# Editing a minibinder against an LprI family protein

The target is a lysozyme inhibitor LprI family protein from Acidiphilium: MGLKLGCAALVALAALPVTARAQTQLEMNQQAQADYTLADARLNAVYTRVMHDLAPSRRPLLIVAERDWITYRDAECAYRTSGSIGGSIHPLEVLTCRTELTRARARTLARSDCRQGDPACQ

The starting binder is a 72-residue minibinder: DEEDEAMRRFQKDLIREIMKAVEEGSPEPLREALKTIREELKKIPEDDIQFRRQLREIEDFAEEELELPEKQ

Here is the predicted structure of the unmutated complex.
Amino acid sequence: MGLKLGCAALVALAALPVTARAQTQLEMNQQAQADYTLADARLNAVYTRVMHDLAPSRRPLLIVAERDWITYRDAECAYRTSGSIGGSIHPLEVLTCRTELTRARARTLARSDCRQGDPACQ
Amino acid sequence: DEEDEAMRRFQKDLIREIMKAVEEGSPEPLREALKTIREELKKIPEDDIQFRRQLREIEDFAEEELELPEKQ
């Protein structure tokens, strides 16, 4: 019993995992979900601001563009990840693809902000 | 595990609060979220790279929304 208490090596073993730990597939998927959740929120925030600042008569055009973009995102990611269908990595690859496209869309919409002289705001 | 799930819920709640503040145009909840994130970053071990990265990204989100200017 005292042998286990005298094995301060437990402290050294604990230090090894704390420096860098291997991730499981479950952990990778959960981290990718968190990344997507934030990317989606950032896109929605930009979309909300751009929509608020648009002239009301032009808002339906952005609604349609964003709906079509969602369809594109889903189709593009289905295409990009088709090589892993049926494999255990496939859900992670789909989510990573969606996150990448969502981040890019948020940047694109931010550039069309009215404060940049975008004619859509007239 | 339970700690990972609690952290994911915490992150989702932070993002939800930030989005509500954005939709309402209210800066005070953004400031409260920043305070909460900064306090939590002090508690998270420095070698927990992924949770710290994710919180810093949420922090960046709140900071950017708080700093958006009315265009001059």

The site lies mostly along one target helix. It begins with polar Q30, Q31 and D35, crosses a greasy stretch made by L38, A41 and A45, and carries the positive charges of R42 and R49. The binder lays its helices 1 and 3 against this surface.

Every structure and binding outcome here is computed, and none is measured in the lab. Each step edits the reference, the best design up to that point, and is judged against it.

## Helix 3 and the loop after helix 1

Does Q54R compromise predicted binding? The binder's Q54, in helix 3, hydrogen-bonds to the target's D35 and the backbone of Q31. Yes, severely. The variant has no reliable pose, so no contacts can explain the loss, even though arginine looks like a natural partner for aspartate.

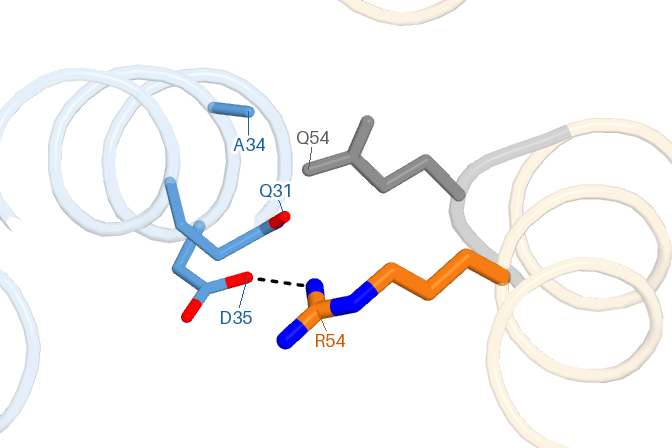
Q54R beside the target's Q31, A34 and D35, with the old side chain in gray, the new one in orange and target residues in blue. The close-ups each come from a single predicted structure, whose polar contacts are dashed; the text counts only contacts that most of the models share.

Does predicted binding rise after G25R? The binder's G25 sits in a loop and has no lasting contact with the target. Yes, it rises. The new arginine hydrogen-bonds to the target's H52, probably helping because its long side chain crosses a gap that glycine cannot. R25 joins the reference.

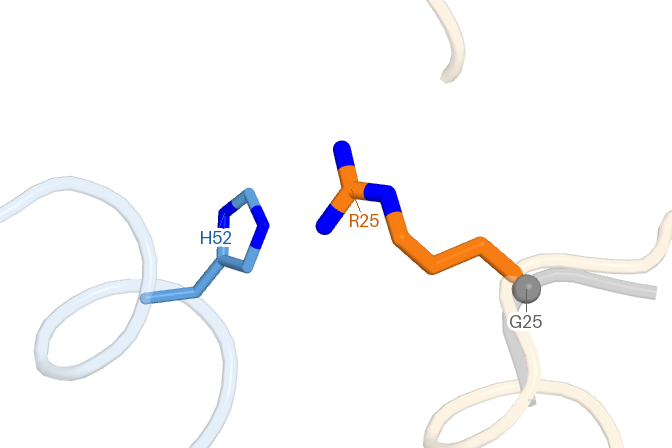
G25R and the target's H52.

## Polar side chains along helix 3

What is the verdict on E65V? The binder's E65 forms a salt bridge with the target's R49. The prediction is indifferent, with no real change. Valine makes no consistent contact, while the binder's V22 picks up packing against the target's T48, which may offset the lost bridge. The reference keeps E65.

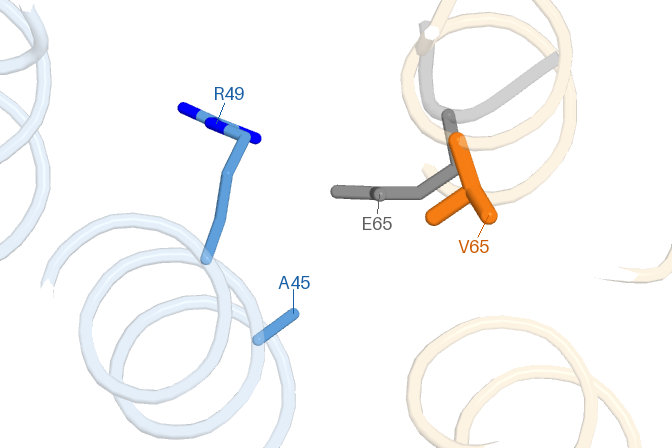
E65V with the target's A45 and R49.

Is Q54M better, worse or a tie? It replaces the binder glutamine that bonds to the target's Q31 and D35. It is predicted to be far worse. No trustworthy pose emerges, but a plausible reason is that methionine, though similar in size, cannot donate hydrogen bonds to these polar partners.

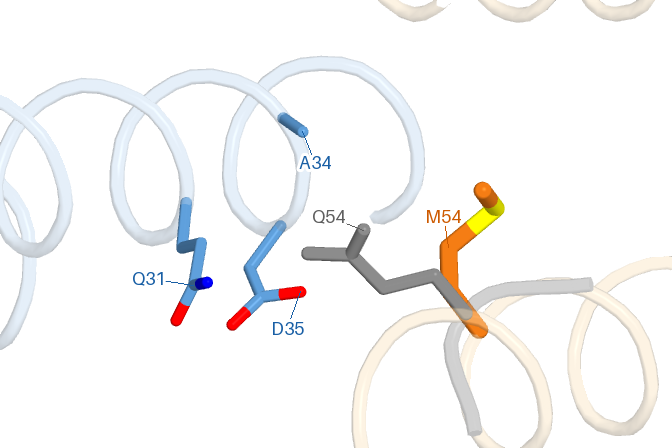
Q54M laid onto the earlier design's pose, near the target's Q31, A34 and D35.

Say we put Q50Y and E65A into the binder together: gain, loss or no real change? Q50 rests against the target's Q31, and E65 pairs with the target's R49. The prediction is a large loss, with the binder's placement left uncertain. Tyrosine may be too bulky and alanine gives up a charge, but this step cannot separate the two.

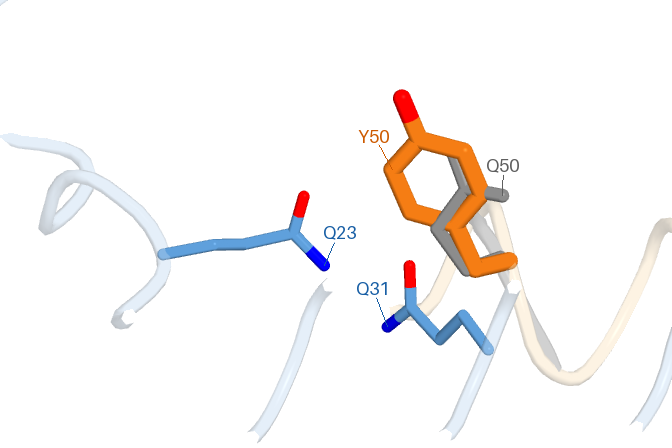
Q50Y laid onto the earlier design's pose, with the target's Q23 and Q31.

## Facing the target's arginines

What does L68R do to predicted affinity? The binder's L68, late in helix 3, leans on the target's R49. It leaves affinity about unchanged. Arginine still packs there but brings two positive charges together, so its long carbon stem may preserve the contact while its tip offers no benefit. L68 stays.

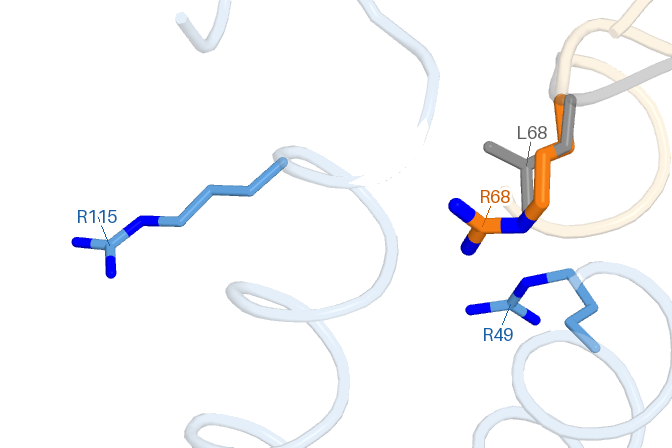
L68R near the target's R49 and R115.

Do I58V and L68Q together compromise predicted binding? The binder's I58 touches the target's L38, and L68 touches the target's R49. No, binding is essentially intact. Valine still reaches L38, and glutamine both packs and hydrogen-bonds with R49. Both edits may be harmless, or their effects may cancel. Neither is kept.

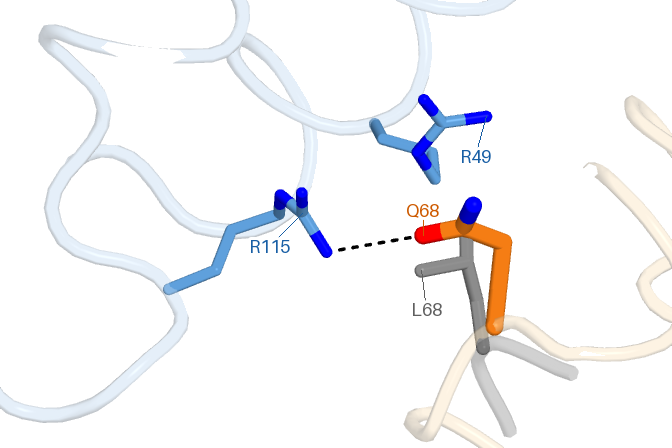
L68Q near the target's R49 and R115.

Does predicted binding rise after E64I? The binder's E64 makes a salt bridge with the target's R42. No, it falls sharply, and the complex cannot be modelled with confidence. The likely cost is leaving a charged target side chain facing a hydrocarbon in place of its opposite charge.

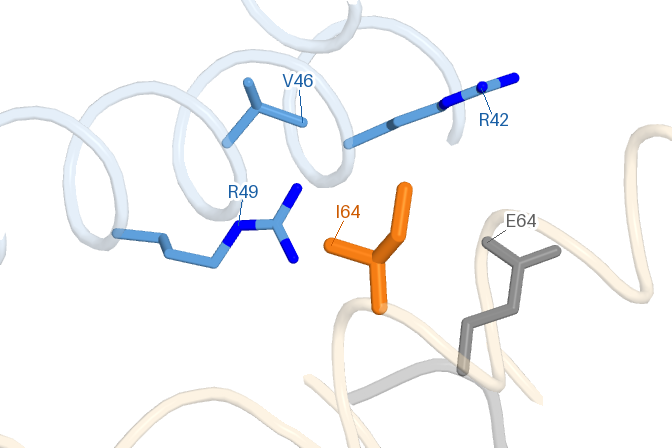
E64I with the target's R42, V46 and R49.

## Around the target's Q30 and Q31

What is the verdict on R8N? The binder's R8, in helix 1, lies against the target's Q30 and hydrogen-bonds to it. Predicted binding hardly moves. The shorter asparagine only grazes the target's Q30 and A34, which suggests that the original contact contributes little. The reference keeps R8.

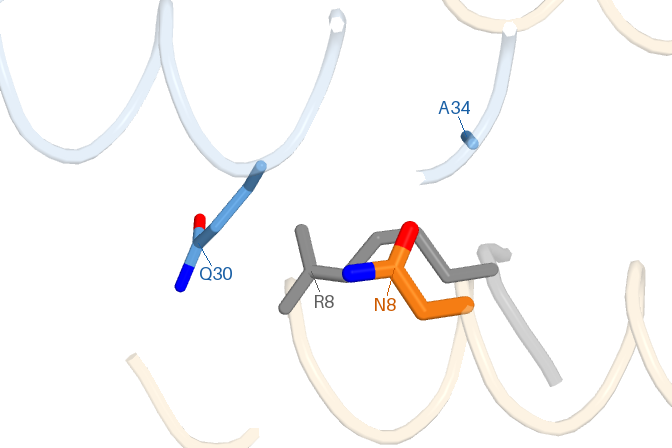
R8N with the target's Q30 and A34.

Is Q50N better, worse or a tie? This shortens the binder side chain resting on the target's Q31 by one carbon. It is a predicted tie. Asparagine keeps the packing and adds a hydrogen bond to Q31, but a bond at an exposed edge may be worth little more than the one to water it replaces. Q50 stays.

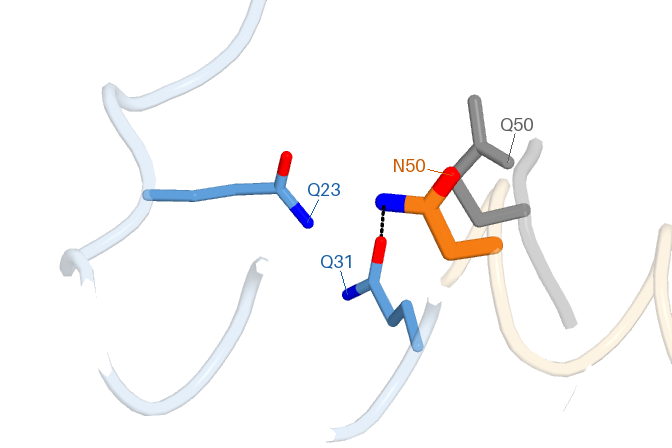
Q50N with the target's Q23 and Q31.

## The second half of helix 3

Say we build in F61Y: gain, loss or no real change? The binder's F61 sits mid-interface against the target's L38, A41, R42 and A45. The prediction is a heavy loss, without a dependable pose. Tyrosine adds only a hydroxyl, so this snug, largely nonpolar spot probably lacks either room or a partner for it.

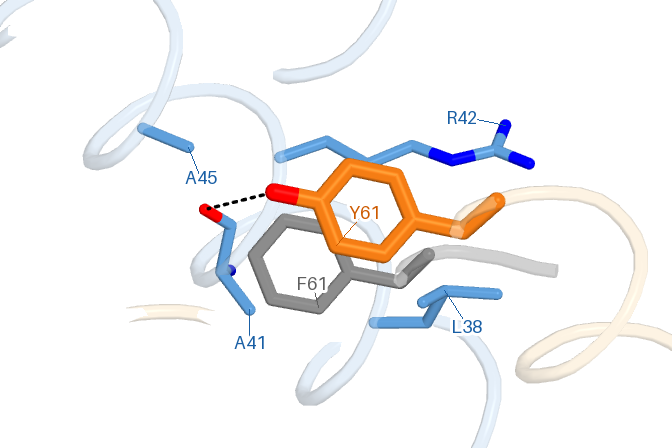
F61Y among the target's L38, A41, R42 and A45.

What does L68Y do to predicted affinity? The binder's leucine here simply packs against the target's R49. The edit raises it. Tyrosine keeps that packing and hydrogen-bonds to the target's D53. A flat ring suits an arginine neighbor, and together with the hydroxyl's reach it may offer what arginine and glutamine did not. Y68 joins R25 in the reference.

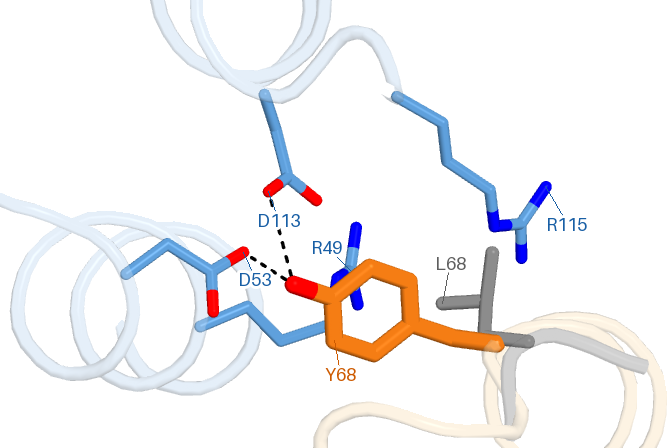
L68Y with the target's R49, D53, D113 and R115.

Does E65D compromise predicted binding? It shortens the binder's partner for the target's R49 while keeping the charge. Yes, greatly, and no clear pose remains. Aspartate has less reach and is less at home in a helix, but valine loses the salt bridge at no evident cost, so the contacts do not explain this result.

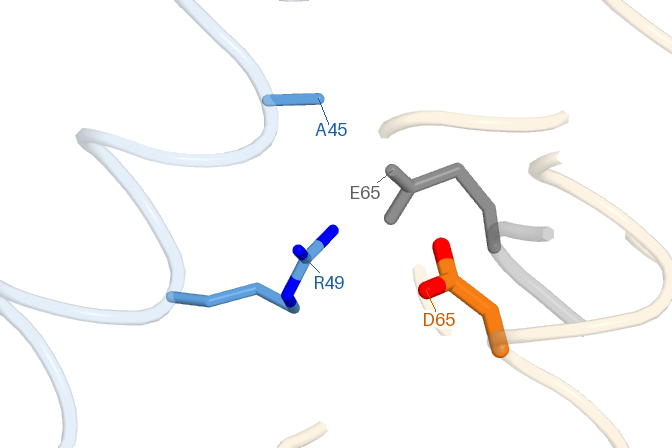
E65D laid onto the earlier design's pose, with the target's A45 and R49.

Does predicted binding rise after E57Y and Y68W together? The binder's E57 sits near the like-charged target D35, while Y68 packs on the target's R49 and bonds to its D53. No, it drops a long way, and the pose becomes unreliable. Both edits add bulk and tryptophan lacks the hydroxyl, so either could be responsible.

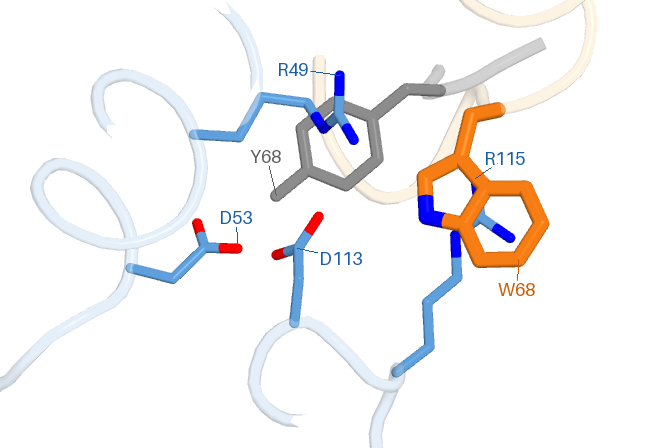
Y68W laid onto the earlier design's pose, with the target's R49, D53, D113 and R115.

## Across helices 1 and 3

What is the verdict on R8S with M19Y? In helix 1, R8 bonds to the target's Q30, and M19 lies across the target's A41, N44 and A45. The prediction is unfavorable, with much weaker binding. Serine loses touch with the target, and tyrosine meets N44 and A45 but no longer A41. Since R8N was tolerated, suspicion falls on the rigid ring replacing flexible methionine, though neither edit is tested alone.

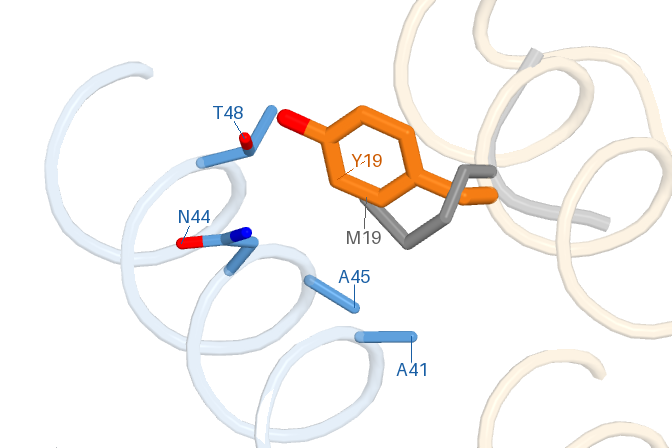
M19Y with the target's A41, N44, A45 and T48.

Is D1S with Q54R better, worse or a tie? The binder's D1, at the start of the chain, has no stable target contact, and Q54 bonds to the target's D35 and Q31 backbone. The pair is predicted to be better, and both edits enter the reference.

S1 still makes no steady contact. R54 keeps the backbone bond, adds another hydrogen bond to Q31, packs against the target's A34 and forms a salt bridge with D35. Elsewhere, the binder's F51 meets Q31 and its E64 pairs with the target's R49, although its R53 now lies near the like-charged target R103.

Arginine's chemistry seems to suit this spot, yet Q54R alone did very badly in the starting design. This binder also has S1, R25 and Y68, so the effect appears to depend on context, and neither new edit can take sole credit.

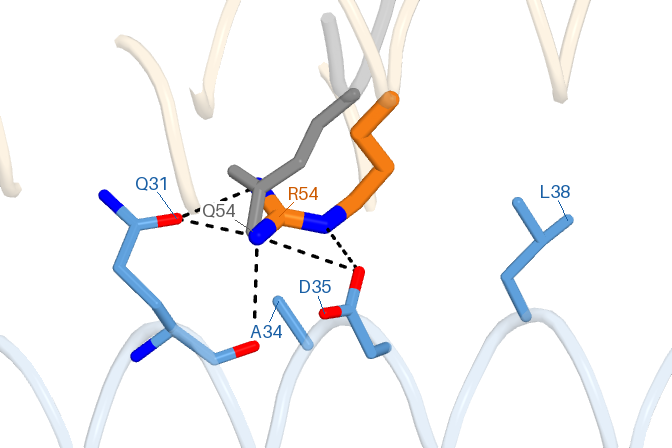
Q54R with the target's Q31, A34, D35 and L38.

Say we introduce E65L: gain, loss or no real change? The binder's E65 now packs on the target's A45 as well as pairing with R49. The prediction is a large loss. Leucine only brushes A45, and the binder shifts. Its E57 gains a backbone hydrogen bond with the target's R42 but loses a salt bridge to R103, while F51's packing on Q31 and R54's bond to the Q31 backbone disappear. The damage may come from this wider movement, though why valine was tolerated in an earlier reference remains unclear.

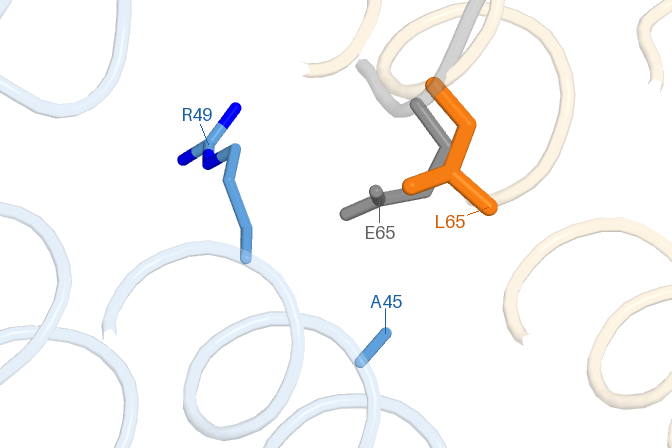
E65L with the target's A45 and R49.

## The whole interface

The best design carries D1S, G25R, Q54R and L68Y: SEEDEAMRRFQKDLIREIMKAVEERSPEPLREALKTIREELKKIPEDDIQFRRRLREIEDFAEEELEYPEKQ

It is predicted to bind far better than the start, with a confidently modelled interface. In this complex, the binder's Y68 hydrogen-bonds to the target's R49, D113 and R115 rather than D53.

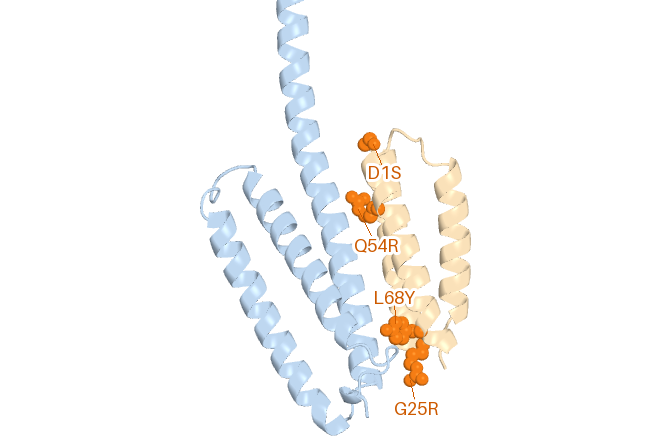
The final complex, with the target in pale blue, the binder in pale orange and side chains that differ from the start as orange spheres.

## What this target wants

The predictions favor a nonpolar center, with the binder's I15 and I58 on the target's L38, and its M19, V22 and F61 around the target's A45. Keep phenylalanine at 61, where even an added hydroxyl is costly, and be cautious about a ring at 19.

Around that center, they favor matched polar partners. Binder position 54 suits a hydrogen-bond donor for the target's Q31 and D35: glutamine, or arginine in the final design's context, but not methionine. Glutamates at binder positions 64 and 65 answer the target's R42 and R49. Avoid isoleucine at 64 and aspartate or leucine at 65, where valine is the only substitute seen to break even.

At the rim, the predictions favor reach, with arginine at binder position 25 for the target's H52 and tyrosine at 68 against the target's R49. Binder positions 8 and 50 accept asparagine without benefit, while large rings at 50 and 57 and tryptophan at 68 remain suspect, having appeared only in pairs that fared poorly.